Lecture Notes: Changing a Three-Helix Minibinder Against a Metal-Binding Protein, Round by Round

The target is a metal-binding protein from Actinomycetota, and the sequence shown may be only one domain of it.

Target sequence: MRPIDVRDLLEHPGSSKTVRVEEPVPGLSTELVEVPQDAPLEGDLTLESVIEGIYVTGAVSGRMALRCARCLKDFERDFDVRMQEMFVREPGPEDDYILESDLQLDPEPMVRDAVVLDMPFSPLCTPECLGLCERCGGDRNLGECTCTERVDPRWAGLEGFTEEP

Starting binder sequence: DEELDRLERIVRRLLRQYRIAKILAKQKGMSDEEIDMVLFKYMYELFEELRLDDEKIEIIREMYYSGFDVDRDLFEEFFESFLQ

Modelled complex:
């Protein structure tokens, strides 16, 4: 993403401006979720000059590719991610976003963090997904499981059953 | 490992949002109650979007209490109401 010149905001405390985002951001992935690197994010960021630095609010939207955590089917979803963060001039040890000395604000780390940290940990293709059978790997949503019962012979005579839902 | 790193980053985000809320409150004259409500709404929406199960929420709770000097009363109330 292009850095944003904020000298005008810093010279006028309390002023604000809005900047359009229409470009791809690299590194938008987890193990099961990815925003394709050639897919642009779209949205608006509002930058406000405050005593501590620049307060940034806004939202970006895009499309992500996901893999279902239960059945491993690939699917896609639209997403919207909201952000509110402070870019500080004098960072402390817990500050993640820093206003650079050349008065250029780089929004890319903030946008990347917001998108990646809001990605689902266990995406599901549908809330009712039954997943794959742990023994045969068949998709239980499609009736592809060939297993009929537990195969551990130590339990064959005890008849411990898993209850139906 | 990668999952624990992500959970830690979520906790860091919560701490940043708390600090930001306090900064804006001073500048806008918000009451402590109004600040708490803004933070609770943000945290609730975030946990809903992440689809966290109770195990991950408990891990975040443990990280919060073991590694961070934050308002325990505020976060305890949130975790109890969310984990019901």
């Amino acid at each position: 993403m292009r850095p944003i010149d904020v000298r005008d905001l810093l010279e006028h405390p309390g002023s604000s401006k809005t900047v359009r985002v229409e470009e791809p951001v690299p590194g938008l992935s987890t193990e099961l979720v990815e925003v394709p690197q050639d897919a642009p994010l779209e949205g608006d960021l509002t930058l406000e000059s405050v005593i501590e630095g620049i307060y940034v609010t806004g939202a970006v939207s895009g499309r992500m590719a996901l893999r279902c955590a239960r059945c491993l089917k690939d699917f896609e979803r639209d997403f919207d991610v909201r952000m509110q963060e402070m870019f500080v001039r004098e960072p402390g040890p817990e500050d993640d976003y820093i206003l650079e000395s050349d008065l250029q604000l780089d929004p890319e780390p903030m946008v990347r963090d917001a998108v990646v940290l809001d990605m689902p940990f266990s995406p599901l293709c549908t809330p009712e997904c039954l997943g794959l059978c742990e023994r045969c790997g068949g998709d239980r949503n499609l009736g592809e499981c060939t297993c009929t019962e537990r195969v551990d012979p130590r339990w064959a005579g005890l008849e411990g059953f898993t209850e139906e839902p | 490992d990668e999952e624990l790193d992500r959970l830690e980053r979520i906790v860091r985000r919560l701490l940043r949002q708390y600090r930001i809320a306090k900064i804006l409150a001073k500048q806008k004259g918000m009451s402590d109650e109004e600040i708490d409500m803004v933070l609770f709404k943000y945290m609730y929406e975030l946990f809903e979007e992440l689809r966290l199960d109770d195990e991950k929420i408990e891990i975040i709770r443990e990280m919060y209490y073991s590694g961070f000097d934050v308002d325990r009363d505020l976060f305890e109330e949130f975790f109890e109401s969310f984990l019901q």

Everything said here about structure and binding is inferred by computation; none of it has been observed in an experiment.

Now, when it comes to Q17M + R19F, binding to the target is predicted to get much worse, so the starting design remains the reference. Both positions lie on the binder's helix 1. In the reference, Q17 hydrogen-bonds to the backbone of target Q84 and to the side chains of Q84 and E85, while R19 forms a salt bridge with target E94 and also bonds to its backbone. With both changes in place, the model no longer settles on a trustworthy arrangement, so no new contacts can be read. A likely reason is that two greasy side chains cannot replace polar and charged partners here. The two were changed together, so the loss cannot be divided between them.

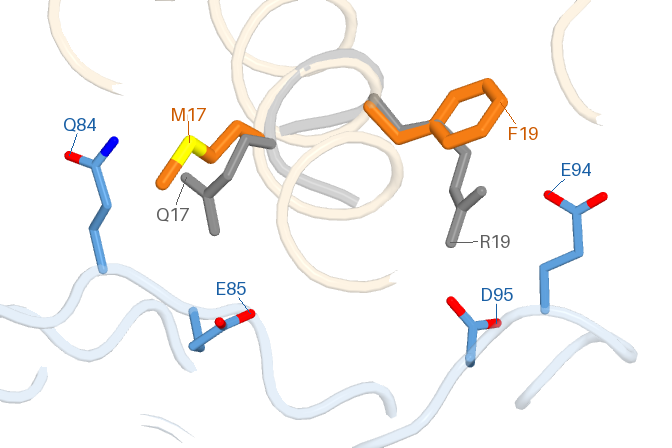
Close-up of Q17M + R19F, the variant laid onto the earlier design's pose, with old side chains in gray, new ones in orange, and target residues Q84, E85, E94 and D95 in blue. Each close-up shows one of several predicted models, with close polar atoms joined by dashes; the description keeps to bonds found in a majority of the models.

Binding of this binder to the target, given G67R, is predicted to rise, and R67 is carried forward into the new reference. Position 67 is on helix 3 of the binder. Neither the old glycine nor the new arginine holds a steady contact with the target, so the contacts do not explain the gain. One possibility lies inside the binder: glycine is a flexible residue that tends to loosen a helix, and arginine suits a helix better.

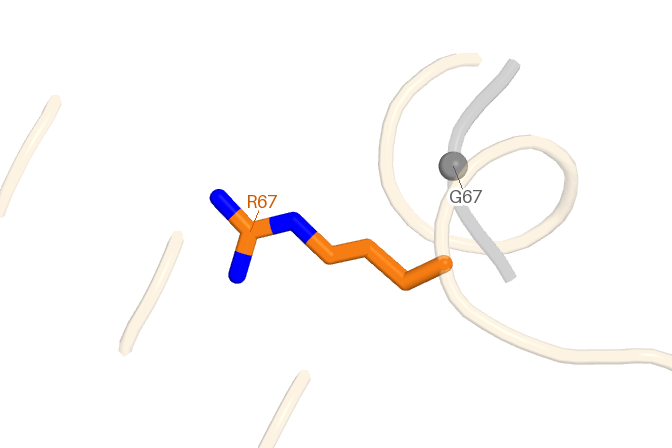
Close-up of G67R, where no target residue is close enough to be drawn.

Per the model, binding after I10M moves sharply downward relative to the reference, which therefore stays as it was. I10 is on helix 1 and rests against the ring of target F121. Once methionine takes its place, the predicted complex loses its definition, and there is no reliable contact to compare. Both side chains are greasy, so polarity is not the issue. The inference is about shape: isoleucine is branched and fairly stiff, while methionine is long and floppy, and may fill the space beside F121 less well.

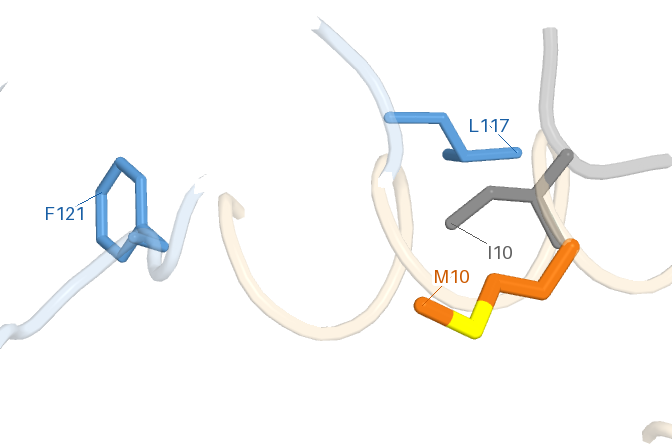
Close-up of I10M, with target residues L117 and F121 drawn.

Once E3F is made, the binder is expected to grip the target more loosely than the reference does, and the change is dropped. E3 sits near the start of helix 1, with only a marginal touch on target F121. Phenylalanine makes much fuller contact with that same ring, yet the prediction is worse. The contacts therefore do not account for the result. Perhaps trading a charged, water-loving side chain for a large greasy one costs more at this position than the extra contact returns.

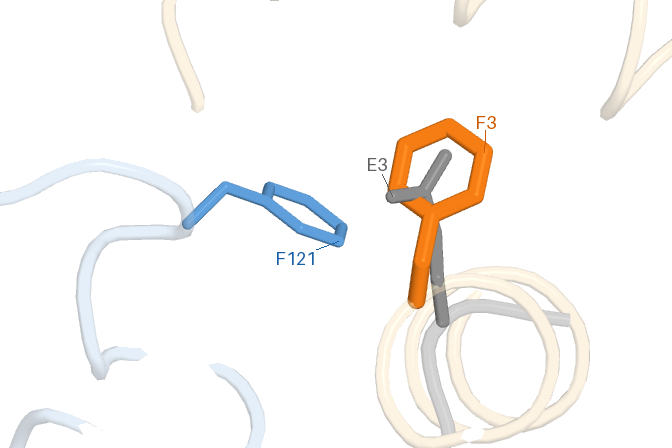
Close-up of E3F, with target residue F121 drawn.

Now, when it comes to D71N, binding to the target is predicted to stay about where it was, and the reference is unchanged. D71 is in a loop of the binder and makes no steady contact with the target, and neither does N71. The change removes a negative charge while keeping nearly the same size. With no partner on the target side, that charge appears to matter little to the interface.

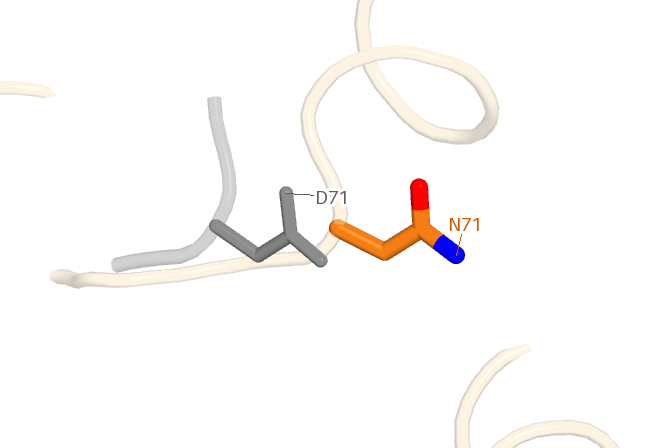
Close-up of D71N, the old binder laid onto the new pose, where no target residue is close enough to be drawn.

Binding of this binder to the target, given L15I, is predicted to stay roughly level, and the reference keeps its leucine. Position 15 is on helix 1, but its side chain has no steady contact with the target before or after the change. Leucine and isoleucine have the same atoms arranged differently, so a small effect is unsurprising. Being on the binding helix does not by itself make a residue part of the interface.

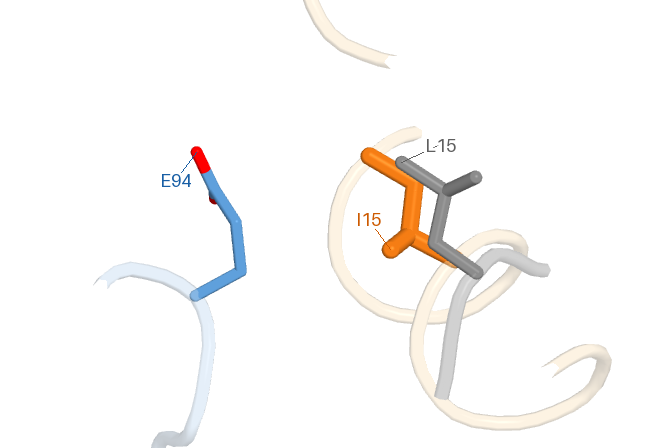
Close-up of L15I, with target residue E94 drawn.

Per the model, binding after E2D moves neither clearly up nor clearly down relative to the reference, and E2 is retained. E2 is at the start of helix 1, where its negative charge lies near another negative charge, target E31. Aspartate carries the same charge on a shorter side chain, and the close approach disappears. Easing a repulsion might be expected to help, but no benefit shows in the prediction, so this clash is probably a weak one.

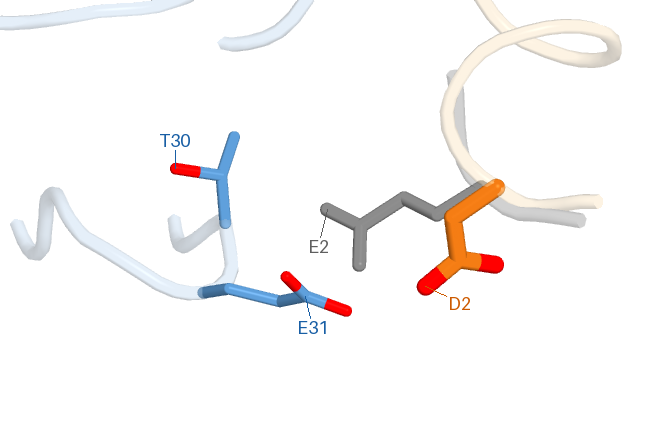
Close-up of E2D, with target residues T30 and E31 drawn.

Once R9G + L46Y is made, the binder is expected to grip the target more tightly than the reference does, and both changes are carried forward. R9, on helix 1, lies against target L117; glycine, with no side chain to offer, leaves only a trace of that contact. L46, on helix 2, has no steady contact, whereas Y46 hydrogen-bonds to the backbone of L117. Elsewhere, binder R16 gains a hydrogen bond to target Y97. The new tyrosine bond is a plausible source of the gain, but the pair was never split, so neither change can be given the credit.

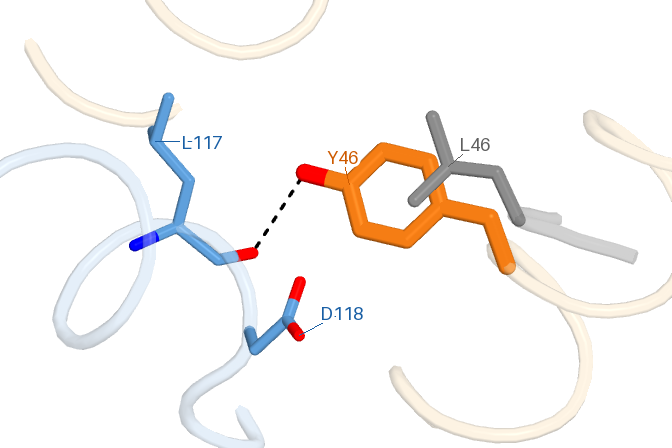
Close-up of L46Y, with target residues L117 and D118 drawn.

Now, when it comes to R6I, binding to the target is predicted to stay about the same, and R6 remains in the reference. R6 is on helix 1, where it lies against target T30 and F121 and hydrogen-bonds to the backbone of M119. Isoleucine keeps the contacts with T30 and F121 but cannot make the hydrogen bond. The likely reading is that a greasy side chain suits this spot well enough to offset the missing bond.

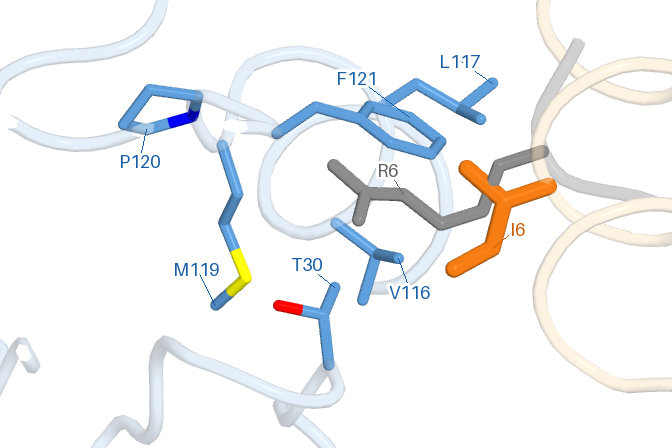
Close-up of R6I, with target residues T30, V116, L117, M119, P120 and F121 drawn.

Binding of this binder to the target, given R67K, is predicted to hold about level, and the reference keeps R67. In the present reference, this helix 3 arginine has only a fleeting contact with target E94, and lysine has no steady contact at all. Both side chains are long and positively charged, and both are at home in a helix. That similarity probably explains why the exchange makes so little difference.

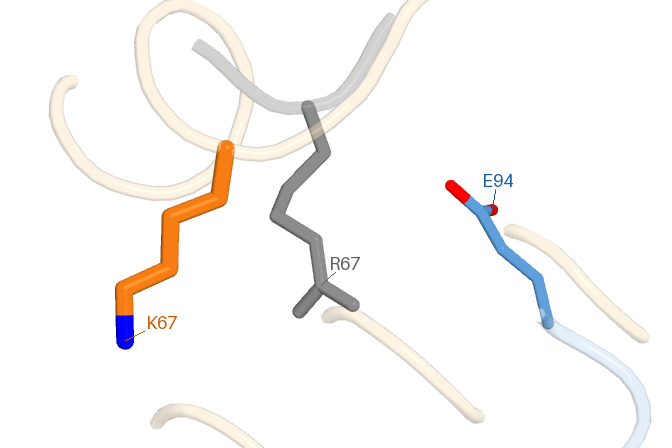
Close-up of R67K, with target residue E94 drawn.

Per the model, binding after R16K moves sharply downward relative to the reference, so R16 stays. From helix 1, R16 forms salt bridges with target E85 and D96, lies against both of them and Y97, and hydrogen-bonds to Y97. K16 keeps the two salt bridges and its contact with D96, but loses Y97 entirely. Nearby, binder Q17 gives up its hydrogen bond to E85, while L50 gains contact with F121. Positive charge alone is evidently not enough in this model; arginine's larger, flatter end group can probably serve several partners at once, where lysine's cannot.

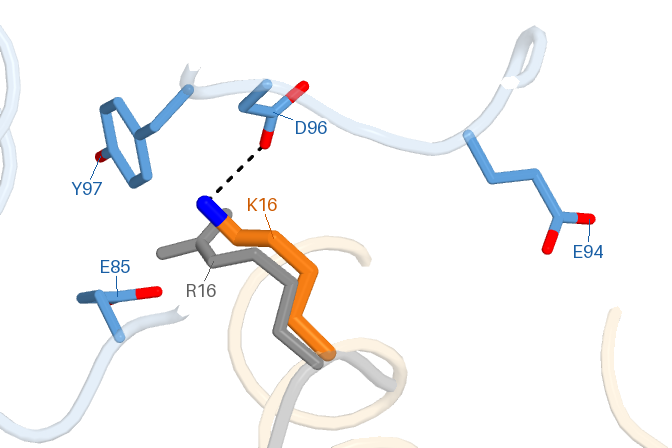
Close-up of R16K, with target residues E85, E94, D96 and Y97 drawn.

Once L52W is made, the binder is expected to grip the target far more loosely than the reference does, and the leucine is kept. L52 is in the loop after helix 2 and rests against target F121. Tryptophan, though also greasy, finds no steady contact. The disturbance spreads: Y46 loses its hydrogen bond to the backbone of L117, and L50 loses contact with D118. R6 does pick up M119 and a bond to the backbone of V116, without rescuing the prediction. The simplest inference is that tryptophan is too bulky for the space leucine occupies.

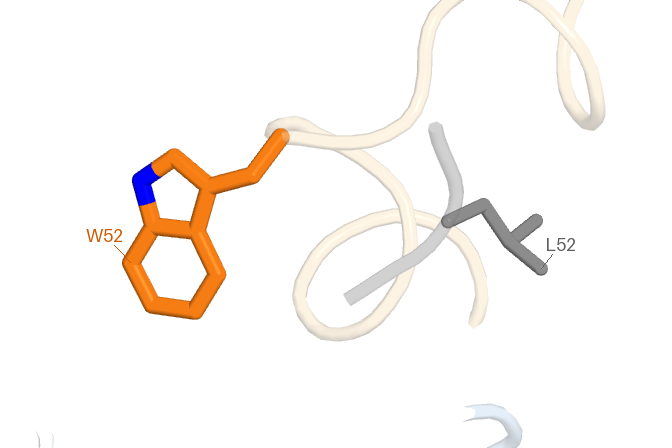
Close-up of L52W, the old binder laid onto the new pose, where no target residue is close enough to be drawn.

Now, when it comes to E49R, binding to the target is predicted to get better, and R49 is carried forward into the new reference. Position 49 is on helix 2. In the starting design, E49 sits near target D118, negative beside negative; in the latest reference it has no steady contact. R49 forms a salt bridge with D118, so opposite charges now meet, which is the likely reason for the gain. Other contacts appear too: I20 reaches Q84, L50 reaches F121, and R51 hydrogen-bonds to the backbone of S122.

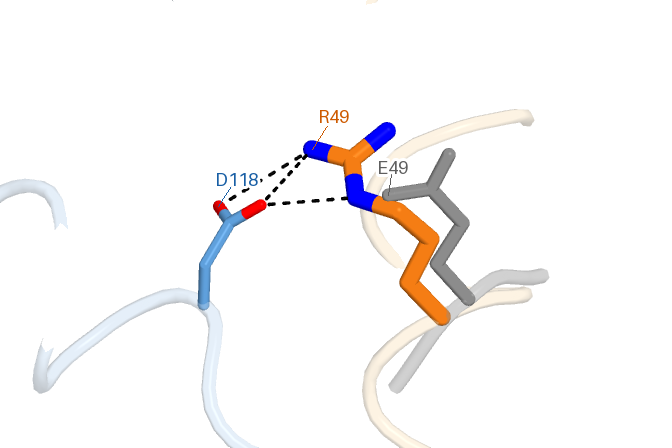
Close-up of E49R, with target residue D118 drawn.

Binding of this binder to the target, given V11A, is predicted to remain about level, and V11 stays in the reference. This helix 1 residue has no steady contact with the target, and the smaller alanine has none either. Two distant contacts shift: E2 gains a hydrogen bond to the backbone of E31, and Y46 no longer touches D118. With no direct partner to lose, trimming the side chain seems to cost little.

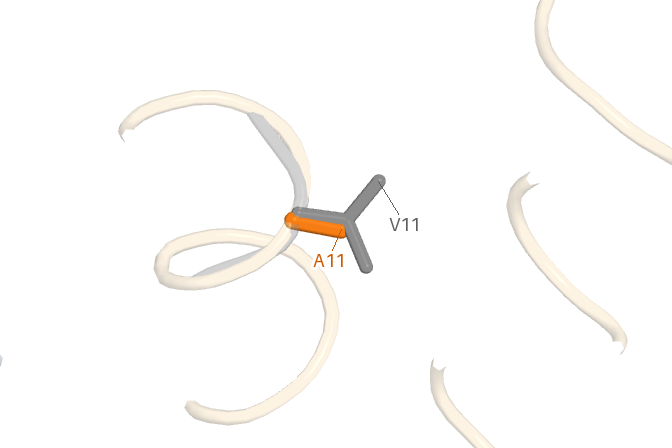
Close-up of V11A, where no target residue is close enough to be drawn.

Per the model, binding after R6W moves sharply downward relative to the reference, and R6 is kept. W6 still meets F121 and hydrogen-bonds to the backbone of L117, but it loses T30 and the bond to the backbone of M119. Its neighbors suffer: L7 and I10 both come away from F121, E2 and E3 move onto that ring instead, and R16 loses its hydrogen bond to Y97. The probable cause is size, with the large tryptophan displacing the smaller residues around it.

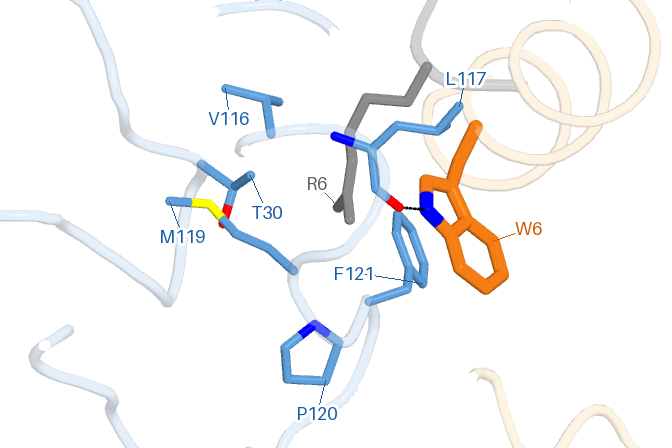
Close-up of R6W, with target residues T30, V116, L117, M119, P120 and F121 drawn.

Once R6L is made, the binder is expected to grip the target about as tightly as the reference does, so the arginine stays. Leucine keeps the contacts with T30 and F121 and, like isoleucine before it, gives up the hydrogen bond to the backbone of M119. R19 also loses its bond to the backbone of E94. Again, a medium-sized greasy side chain appears to be a fair substitute at position 6.

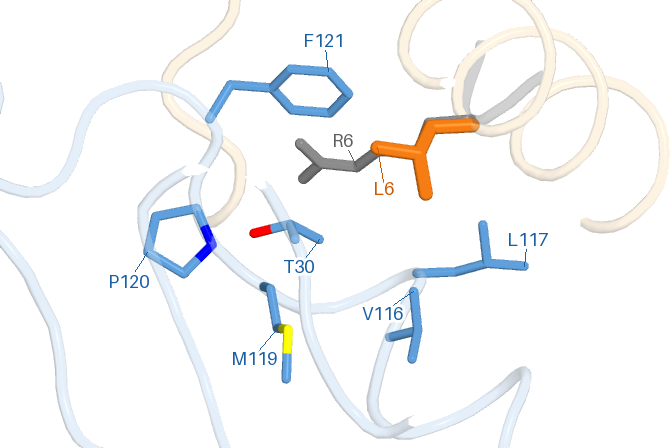
Close-up of R6L, with target residues T30, V116, L117, M119, P120 and F121 drawn.

The best design overall is therefore the one reached with E49R, which also carries G67R, R9G and L46Y. It is predicted to bind far better than the starting design.

Final binder sequence: DEELDRLEGIVRRLLRQYRIAKILAKQKGMSDEEIDMVLFKYMYEYFERLRLDDEKIEIIREMYYSRFDVDRDLFEEFFESFLQ

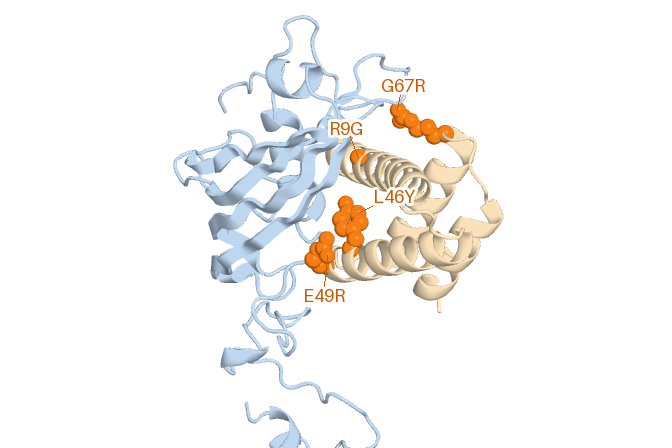
The whole final complex, with the target in pale blue, the binder in pale orange, and the side chains that differ from the start as orange spheres.

What does this target want from a binder? The predictions favor two kinds of surface side by side. The first is greasy and centers on target F121, which is met by L7 and I10 on helix 1, L50 on helix 2 and L52 in the loop. These positions call for medium-sized greasy side chains, and the two that were tested, 10 and 52, are predicted to be fussy about shape: methionine fails at 10 and tryptophan at 52. Position 6 borders the same patch and accepts arginine, isoleucine or leucine about equally, but not tryptophan. More contact with F121 is not a goal in itself, as E3F shows.

The second surface is acidic, formed by E85, E94, D96 and D118, and it calls for positive charge. R12, R13, R16 and R49 all form salt bridges there in the final model. Position 16 wants arginine specifically, since lysine is predicted to be much worse. At 49, arginine is favored over glutamate, which would set like charges close together. Polar Q17 and R19 also belong to this side, and replacing both with greasy residues is predicted to be very costly, though which one matters more is unknown.

Y46 adds a hydrogen bond to the backbone of L117 and is worth keeping, with the caution that it was tested only alongside R9G. Arginine or lysine at 67 is favored over glycine for reasons the contacts do not reveal. Changes at 11, 15 and 71, which have no steady contact, are predicted to matter little.